The binder covers a patch of β-strands on its target, bordered by loops and a helix, where hydrophobic side chains lie among charged ones. The target is a branched-chain amino acid aminotransferase from Priestia (possibly just one domain of it), and the binder is a nanobody. Every structure and outcome here comes from a prediction, and no binding has been measured.

Target sequence: MLKENVMKMLEEKQTAQDSIELYKDEIAYINEKELIFGGSVKETDSYTRFFDAYIERVNKETEEMIAEETPSNFLDKPLSFLKENMEEFAYIESPLFEMIGVEGVTLELDDVFRYYNVLLGLKVQKKWHDVIKTYLSEQINGGKFELSFNGNDGLWDINFALDGVQGFHEGMSIGEAYKLIYTFLFNLVAQTEK

Starting nanobody: QVQLVESGGGLVQPGGRLRLSCAASGFDFEYRNMQWYRQSPGTERELVAAISKDSSDIDYGDSVKGRFTISRDNAKTTVYLEMNSLKPEDTATYYCSARIRIFTYWGRGTQVTVSS

Residues are numbered sequentially along each chain, not by an antibody scheme. Mutations are always in the nanobody, and each mutant is compared with the parent, the best design so far.

Q: Ile100 in CDR3 rests against the target's Asp157. What does Ile100Tyr do?

A: The mutant is predicted to bind far worse. It has no reliable placement on the target, perhaps because a large ring does not fit where the compact isoleucine does.

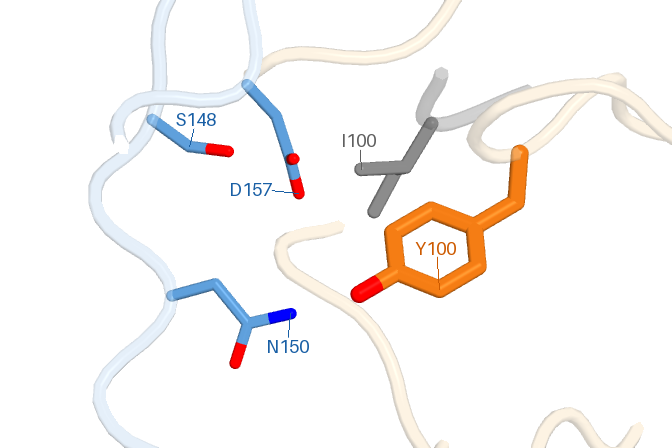
Ile100Tyr near the target's Ser148, Asn150 and Asp157, with the old side chain gray, the new one orange and target residues blue. In every panel, a dashed line is a polar contact in that particular model; the text counts only contacts that most of the models share.

Q: Tyr31 in CDR1 lies against the target's His129, Lys133 and Leu147, and forms a backbone-to-backbone hydrogen bond with Leu147. How does Tyr31Gln fare?

A: Predicted affinity decreases sharply, and the binding geometry becomes uncertain. Glutamine may fit poorly between helix and strand, though this does not show that a ring is required.

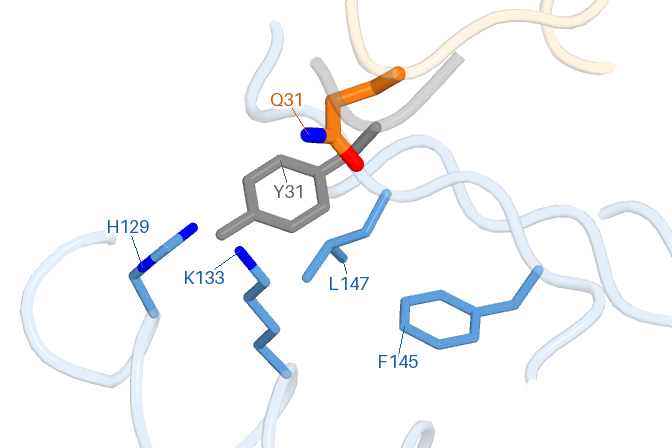
Tyr31Gln with the target's His129, Lys133, Phe145 and Leu147.

Q: Ala50 in CDR2 sits against Val112 and Phe113 in a target loop. What follows from Ala50Val?

A: The modelled interaction gets much weaker, with no dependable docking. Valine suits hydrophobic neighbors chemically, so the likely problem is a lack of room for its branch.

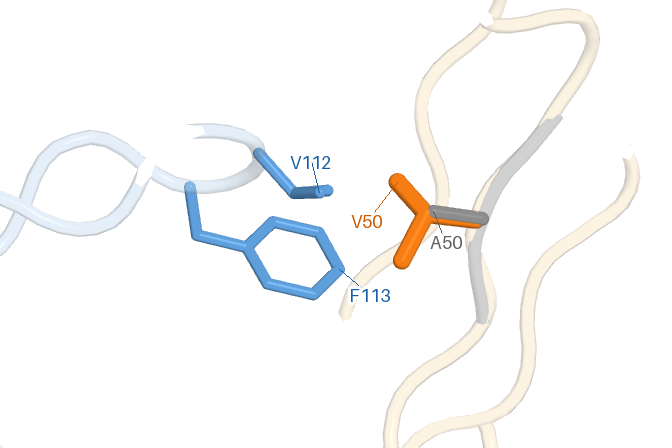
Ala50Val laid onto the parent's pose, beside the target's Val112 and Phe113.

Q: Asp57 in CDR2 touches the target's Phe113 and makes a salt bridge with Lys144. What is the effect of Asp57Ala?

A: This is a far poorer predicted binder, and its position is unresolved. Alanine cannot pair with the target's lysine, which suggests that the charge pair helps anchor CDR2.

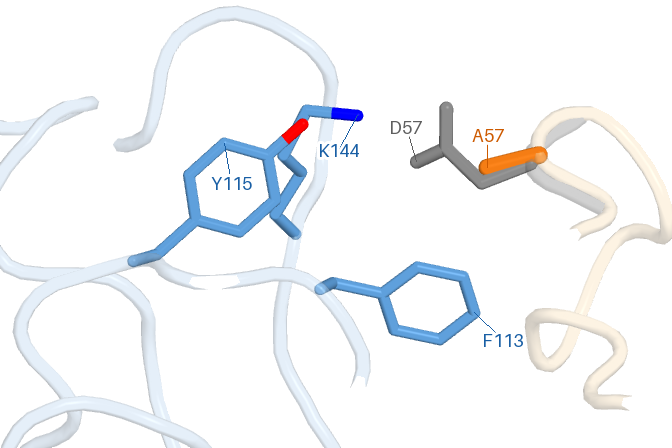
Asp57Ala laid onto the parent's pose, with the target's Phe113, Tyr115 and Lys144.

Q: Asp28 in CDR1 contacts the target's Ser148 and hydrogen-bonds to the backbone of Phe149. What happens with Asp28Lys?

A: Predicted affinity falls steeply, and no trustworthy complex emerges. Aspartate can accept a hydrogen bond from a backbone NH, a job the longer, positive lysine side chain cannot do.

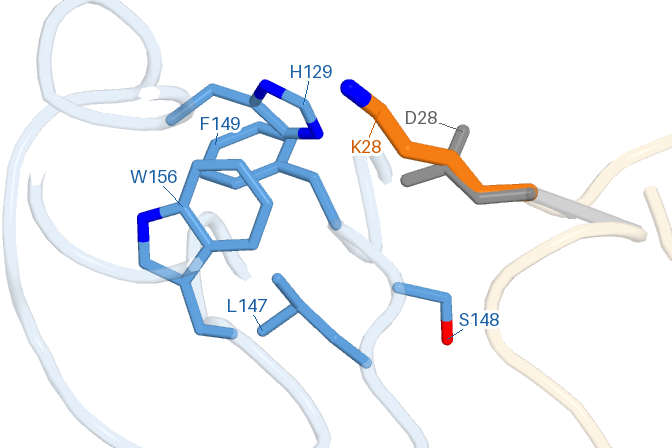
Asp28Lys laid onto the parent's pose, near the target's His129, Leu147, Ser148, Phe149 and Trp156.

Q: Lys53 in CDR2 lies along the target's Phe145 and hydrogen-bonds to the backbone of Gly143 and Phe145. How does Lys53Asp compare?

A: It is predicted to bind much worse and lacks a credible pose. Lysine can reach backbone carbonyls and donate hydrogen bonds to them, whereas a short carboxylate would probably be repelled.

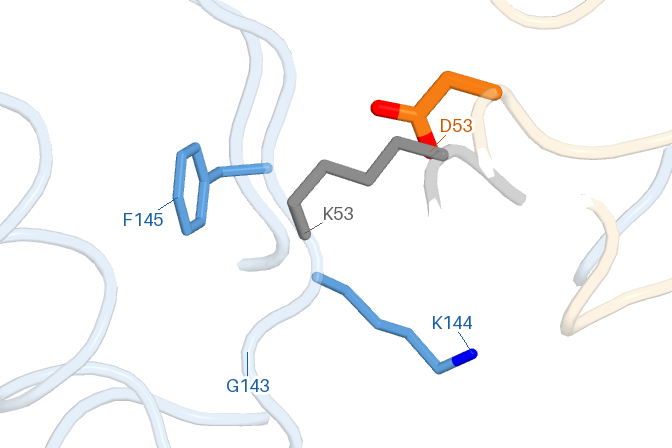
Lys53Asp beside the target's Gly143, Lys144 and Phe145.

Q: Asp59 in CDR2 only grazes the target's Val112 and Phe113. What does Asp59Glu change?

A: The modelled interaction gets stronger, and this mutant becomes the parent. Glu59 now rests against both residues. Its extra methylene probably supplies the reach to meet this hydrophobic loop while keeping the same charge.

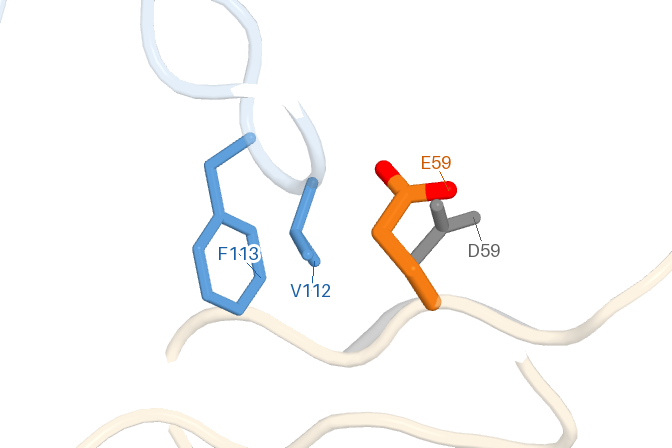
Asp59Glu with the target's Val112 and Phe113.

Q: Arg32 in CDR1 contacts the target's Glu146 and Asp157, forms a salt bridge with Glu146, and hydrogen-bonds to Ser148, Asn159 and the backbone of Asp157. How does Arg32Tyr do?

A: Predicted affinity decreases greatly, leaving the docking in doubt. A broad, rigid ring may be unable to settle against these strands as a flexible chain can.

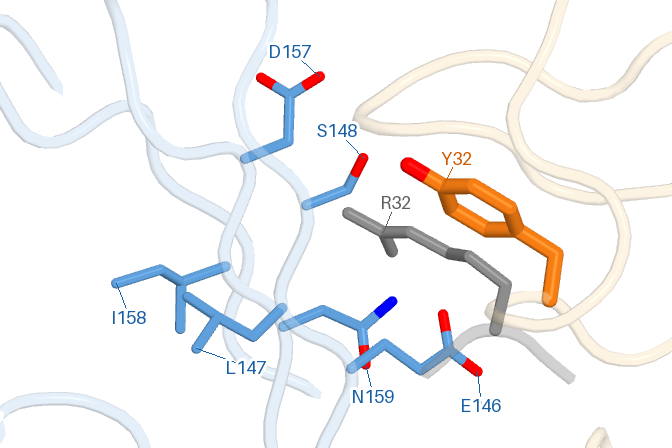
Arg32Tyr among the target's Glu146, Leu147, Ser148, Asp157, Ile158 and Asn159.

Q: Asn33 in CDR1 touches the target's Phe113 and Glu146, and its backbone hydrogen-bonds to Glu146. What comes of Asn33His?

A: The result is a much poorer predicted binder with no well-defined placement. Histidine has the same backbone, so its larger side chain may be crowding the site and pushing that backbone away.

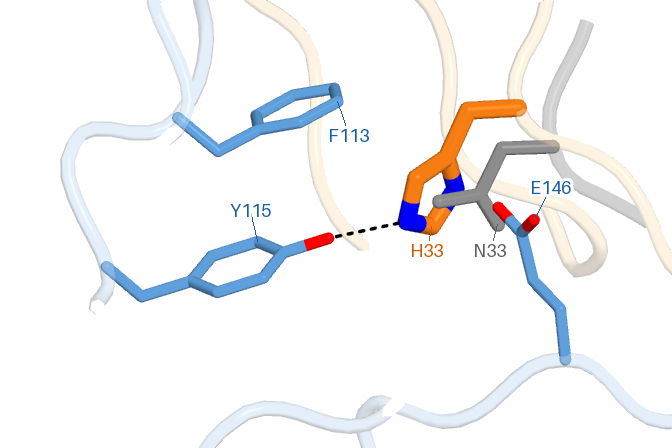
Asn33His near the target's Phe113, Tyr115 and Glu146.

Q: The parent's Asp57 still rests on the target's Phe113 and pairs with Lys144. What does Asp57Lys do?

A: The modelled interaction gets far weaker. The nanobody adopts a different pose, in which Lys57 merely brushes the target's Glu98. Repulsion from Lys144 is a plausible cause, and together with the alanine mutant this argues for an acid here.

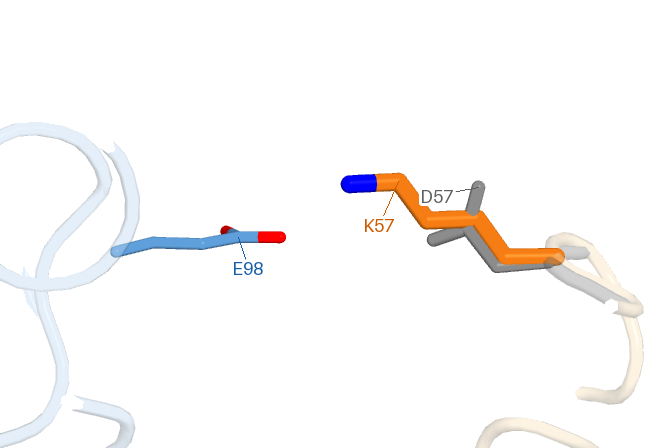
Asp57Lys with the parent laid onto the new pose, near the target's Glu98.

Q: Asp28 meets the target's Ser148 and the backbone of Phe149. How does Asp28Val fare?

A: It is predicted to bind far worse, and where it sits is unclear. Valine is close to aspartate in size but, like lysine, has no side-chain acceptor, so the lost hydrogen bond could explain both results.

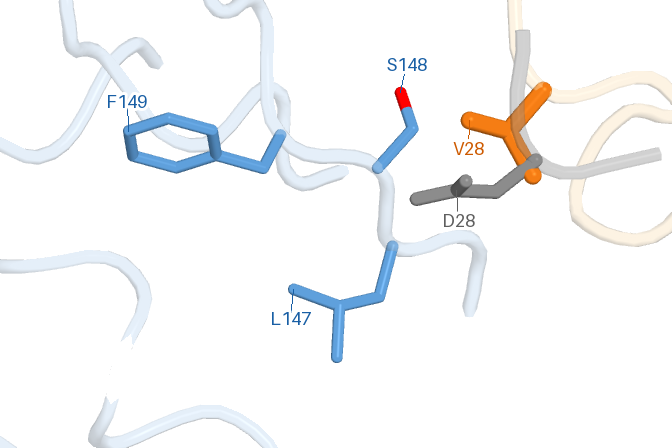
Asp28Val beside the target's Leu147, Ser148 and Phe149.

Q: Tyr31 spans the target's helix at His129 and Lys133 and its strand at Leu147. What is the outcome of Tyr31Thr?

A: Predicted affinity drops heavily, without a convincing arrangement of the two proteins. Threonine branches next to the backbone, which might disturb the pairing with Leu147, but there are no dependable contacts to confirm this.

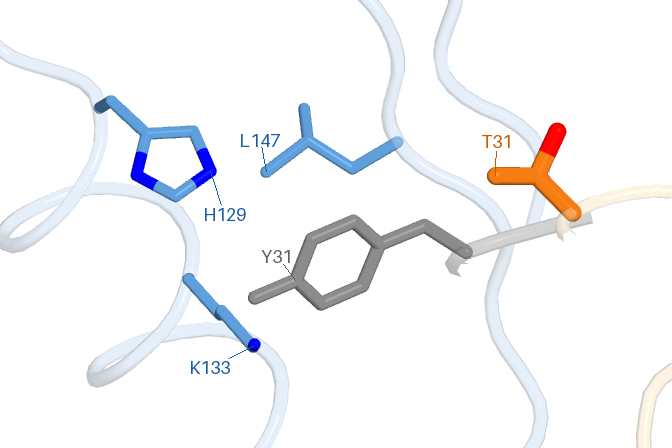
Tyr31Thr with the target's His129, Lys133 and Leu147.

Q: Ser52 in CDR2 makes only glancing contact with the target's Phe113. What does Ser52Arg do?

A: The mutant is a far poorer predicted binder. Arg52 does lie against Phe113 and Lys144 and hydrogen-bonds to the backbone of Gly143, while the nanobody's Ile102 gains contact with the target's Leu119. However, the nanobody loses the salt bridge from Asp57 to Lys144 and the hydrogen bonds from Arg32 to Asn159 and from Lys53 to the Phe145 backbone. The bulky cation appears to disrupt more than it adds.

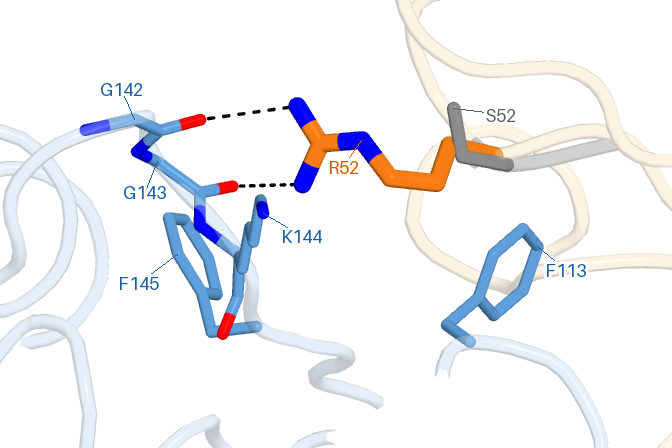
Ser52Arg with the target's Phe113, Gly142, Gly143, Lys144 and Phe145.

Q: Arg99 in CDR3 forms a salt bridge with Glu108 on a target strand. How does Arg99Lys compare?

A: Predicted affinity increases, so Lys99 joins Glu59 in the parent. Lysine makes the same salt bridge, and the contacts do not explain the gain.

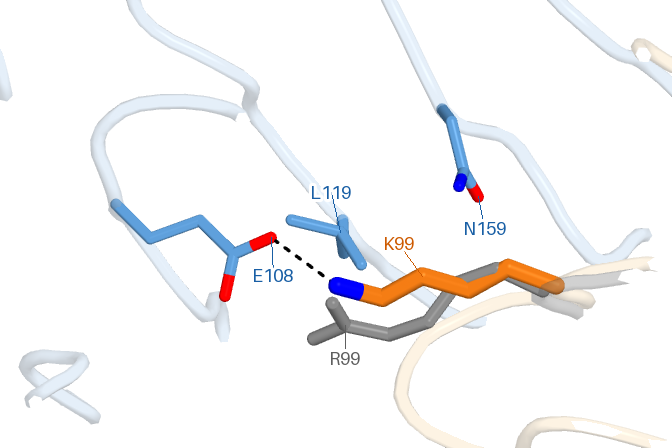
Arg99Lys near the target's Glu108, Leu119 and Asn159.

Q: In this parent, Arg32 contacts the target's Glu146 and Leu147, with a salt bridge to Glu146 and hydrogen bonds to Ser148, Asn159 and the Asp157 backbone. What happens with Arg32Gln?

A: The mutant is predicted to bind better and becomes the parent. Gln32 gives up those polar links, stays against Glu146 and hydrogen-bonds to the Leu147 backbone. In CDR3, Arg101 gains a hydrogen bond to the backbone of the target's Glu103, and Ile102 meets Leu119. A smaller, flexible side chain may let the loops seat more comfortably, which tyrosine presumably could not.

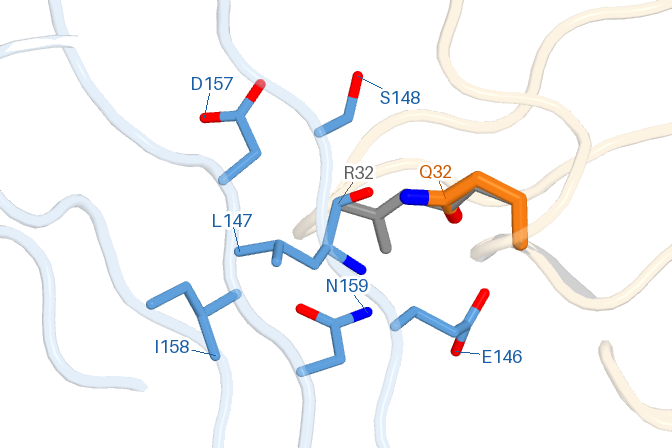
Arg32Gln among the target's Glu146, Leu147, Ser148, Asp157, Ile158 and Asn159.

Q: Gln32 rests on the target's Glu146 and bonds to the Leu147 backbone. What is the effect of Gln32Met?

A: Predicted affinity is about the same, and the parent keeps glutamine. Met32 still touches Glu146 but lacks the hydrogen bond. The recent gains at Arg101 and Ile102 disappear, while the backbone of Asp28 gains a bond to the target's Ser148. None of these lost contacts seems essential, which points to a slim, flexible shape as what counts at position 32.

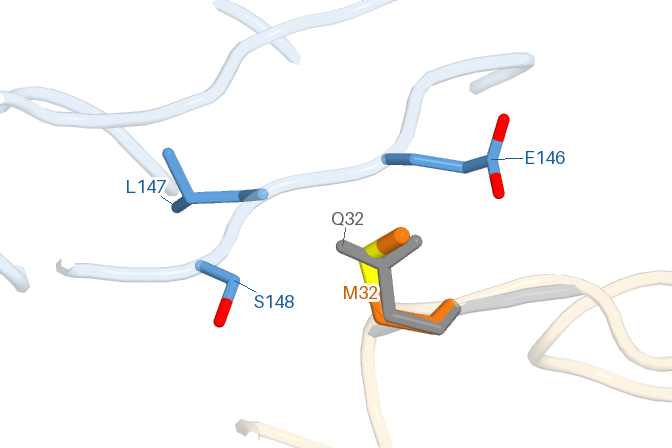
Gln32Met beside the target's Glu146, Leu147 and Ser148.

Q: Tyr31 still contacts the target's His129, Lys133 and Leu147, pairing backbones with Leu147. How does Tyr31Asn do?

A: The modelled interaction is essentially unchanged, and tyrosine stays. Asn31 keeps the backbone pairing, touches Lys133 and Leu147, and hydrogen-bonds to Lys133. The nanobody's Glu30 gains a salt bridge to Lys133, and Gln32 trades its bond to Leu147 for one to Ser148. These polar links may make up for the ring. Glutamine and threonine were tried in earlier parents, so their different outcomes could reflect either shape or background.

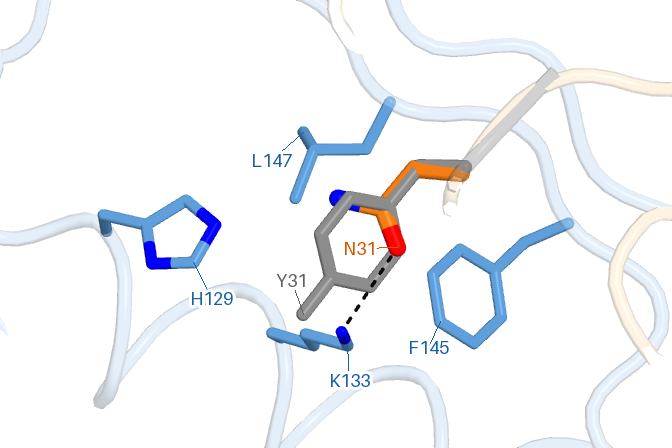
Tyr31Asn with the target's His129, Lys133, Phe145 and Leu147.

Q: Lys99 pairs with the target's Glu108. What does Lys99Arg do alongside Gln32?

A: It is predicted to bind about equally well, and lysine is retained. The salt bridge persists, Ile102 gains contact with the target's Phe89, and Gln32 loses its bond to the Leu147 backbone. Lysine's earlier advantage may therefore depend on the surrounding sequence.

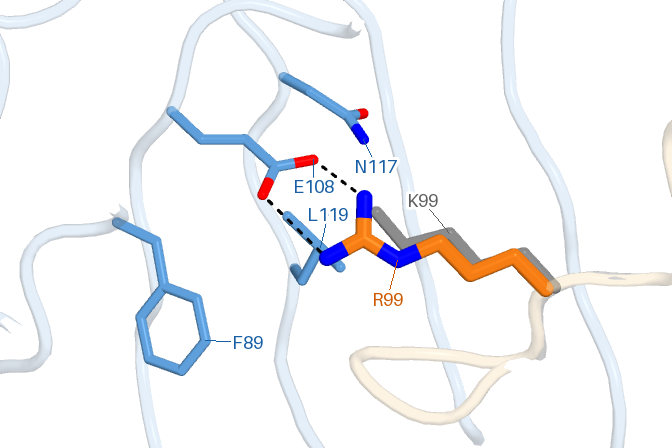
Lys99Arg near the target's Phe89, Glu108, Asn117 and Leu119.

The best design overall carries Arg32Gln, Asp59Glu and Arg99Lys. It is a far better predicted binder than the start, and its interface is modelled with confidence.

Final nanobody: QVQLVESGGGLVQPGGRLRLSCAASGFDFEYQNMQWYRQSPGTERELVAAISKDSSDIEYGDSVKGRFTISRDNAKTTVYLEMNSLKPEDTATYYCSAKIRIFTYWGRGTQVTVSS

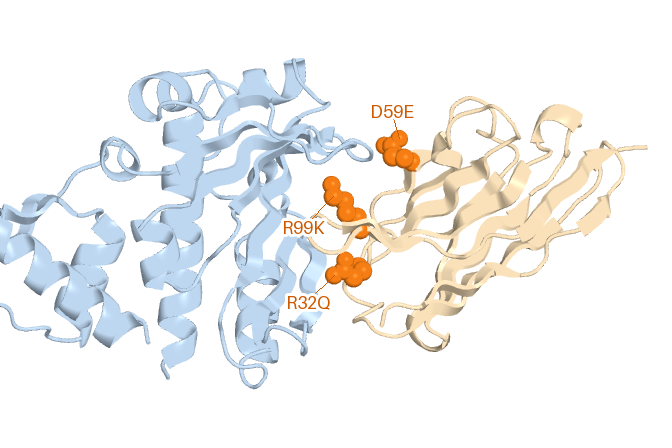
The final complex, with the target pale blue, the nanobody pale orange and the side chains that differ from the start as orange spheres.

Against this target, the predictions favor a nanobody that bonds to the backbone from Gly143 to Phe149. That calls for a short acceptor such as aspartate at nanobody position 28, a long donor such as lysine at 53, and tyrosine at 31, or asparagine in the final background, with its backbone paired to Leu147. Near the target's Glu146, they favor flexible glutamine or methionine at 32 and compact asparagine at 33.

Around the target's Val112 and Phe113, they favor small residues at 50 and 52 and the reach of glutamate at 59, with aspartate at 57 to pair with Lys144. In CDR3, lysine or arginine at 99 meets the target's Glu108, and isoleucine at 100 fits against Asp157. Arg101 pairs with Asp157 and Ile102 covers Thr106 and Leu119, though neither nanobody position was varied.

The predictions disfavor rings at 32, 33 and 100, extra bulk at 50 and 52, glutamine or threonine at 31 in the parents tested, and removing or reversing the charge at 28 and 57, or reversing it at 53. On this surface they reward modest changes in side-chain length and shape that leave the existing anchors in place.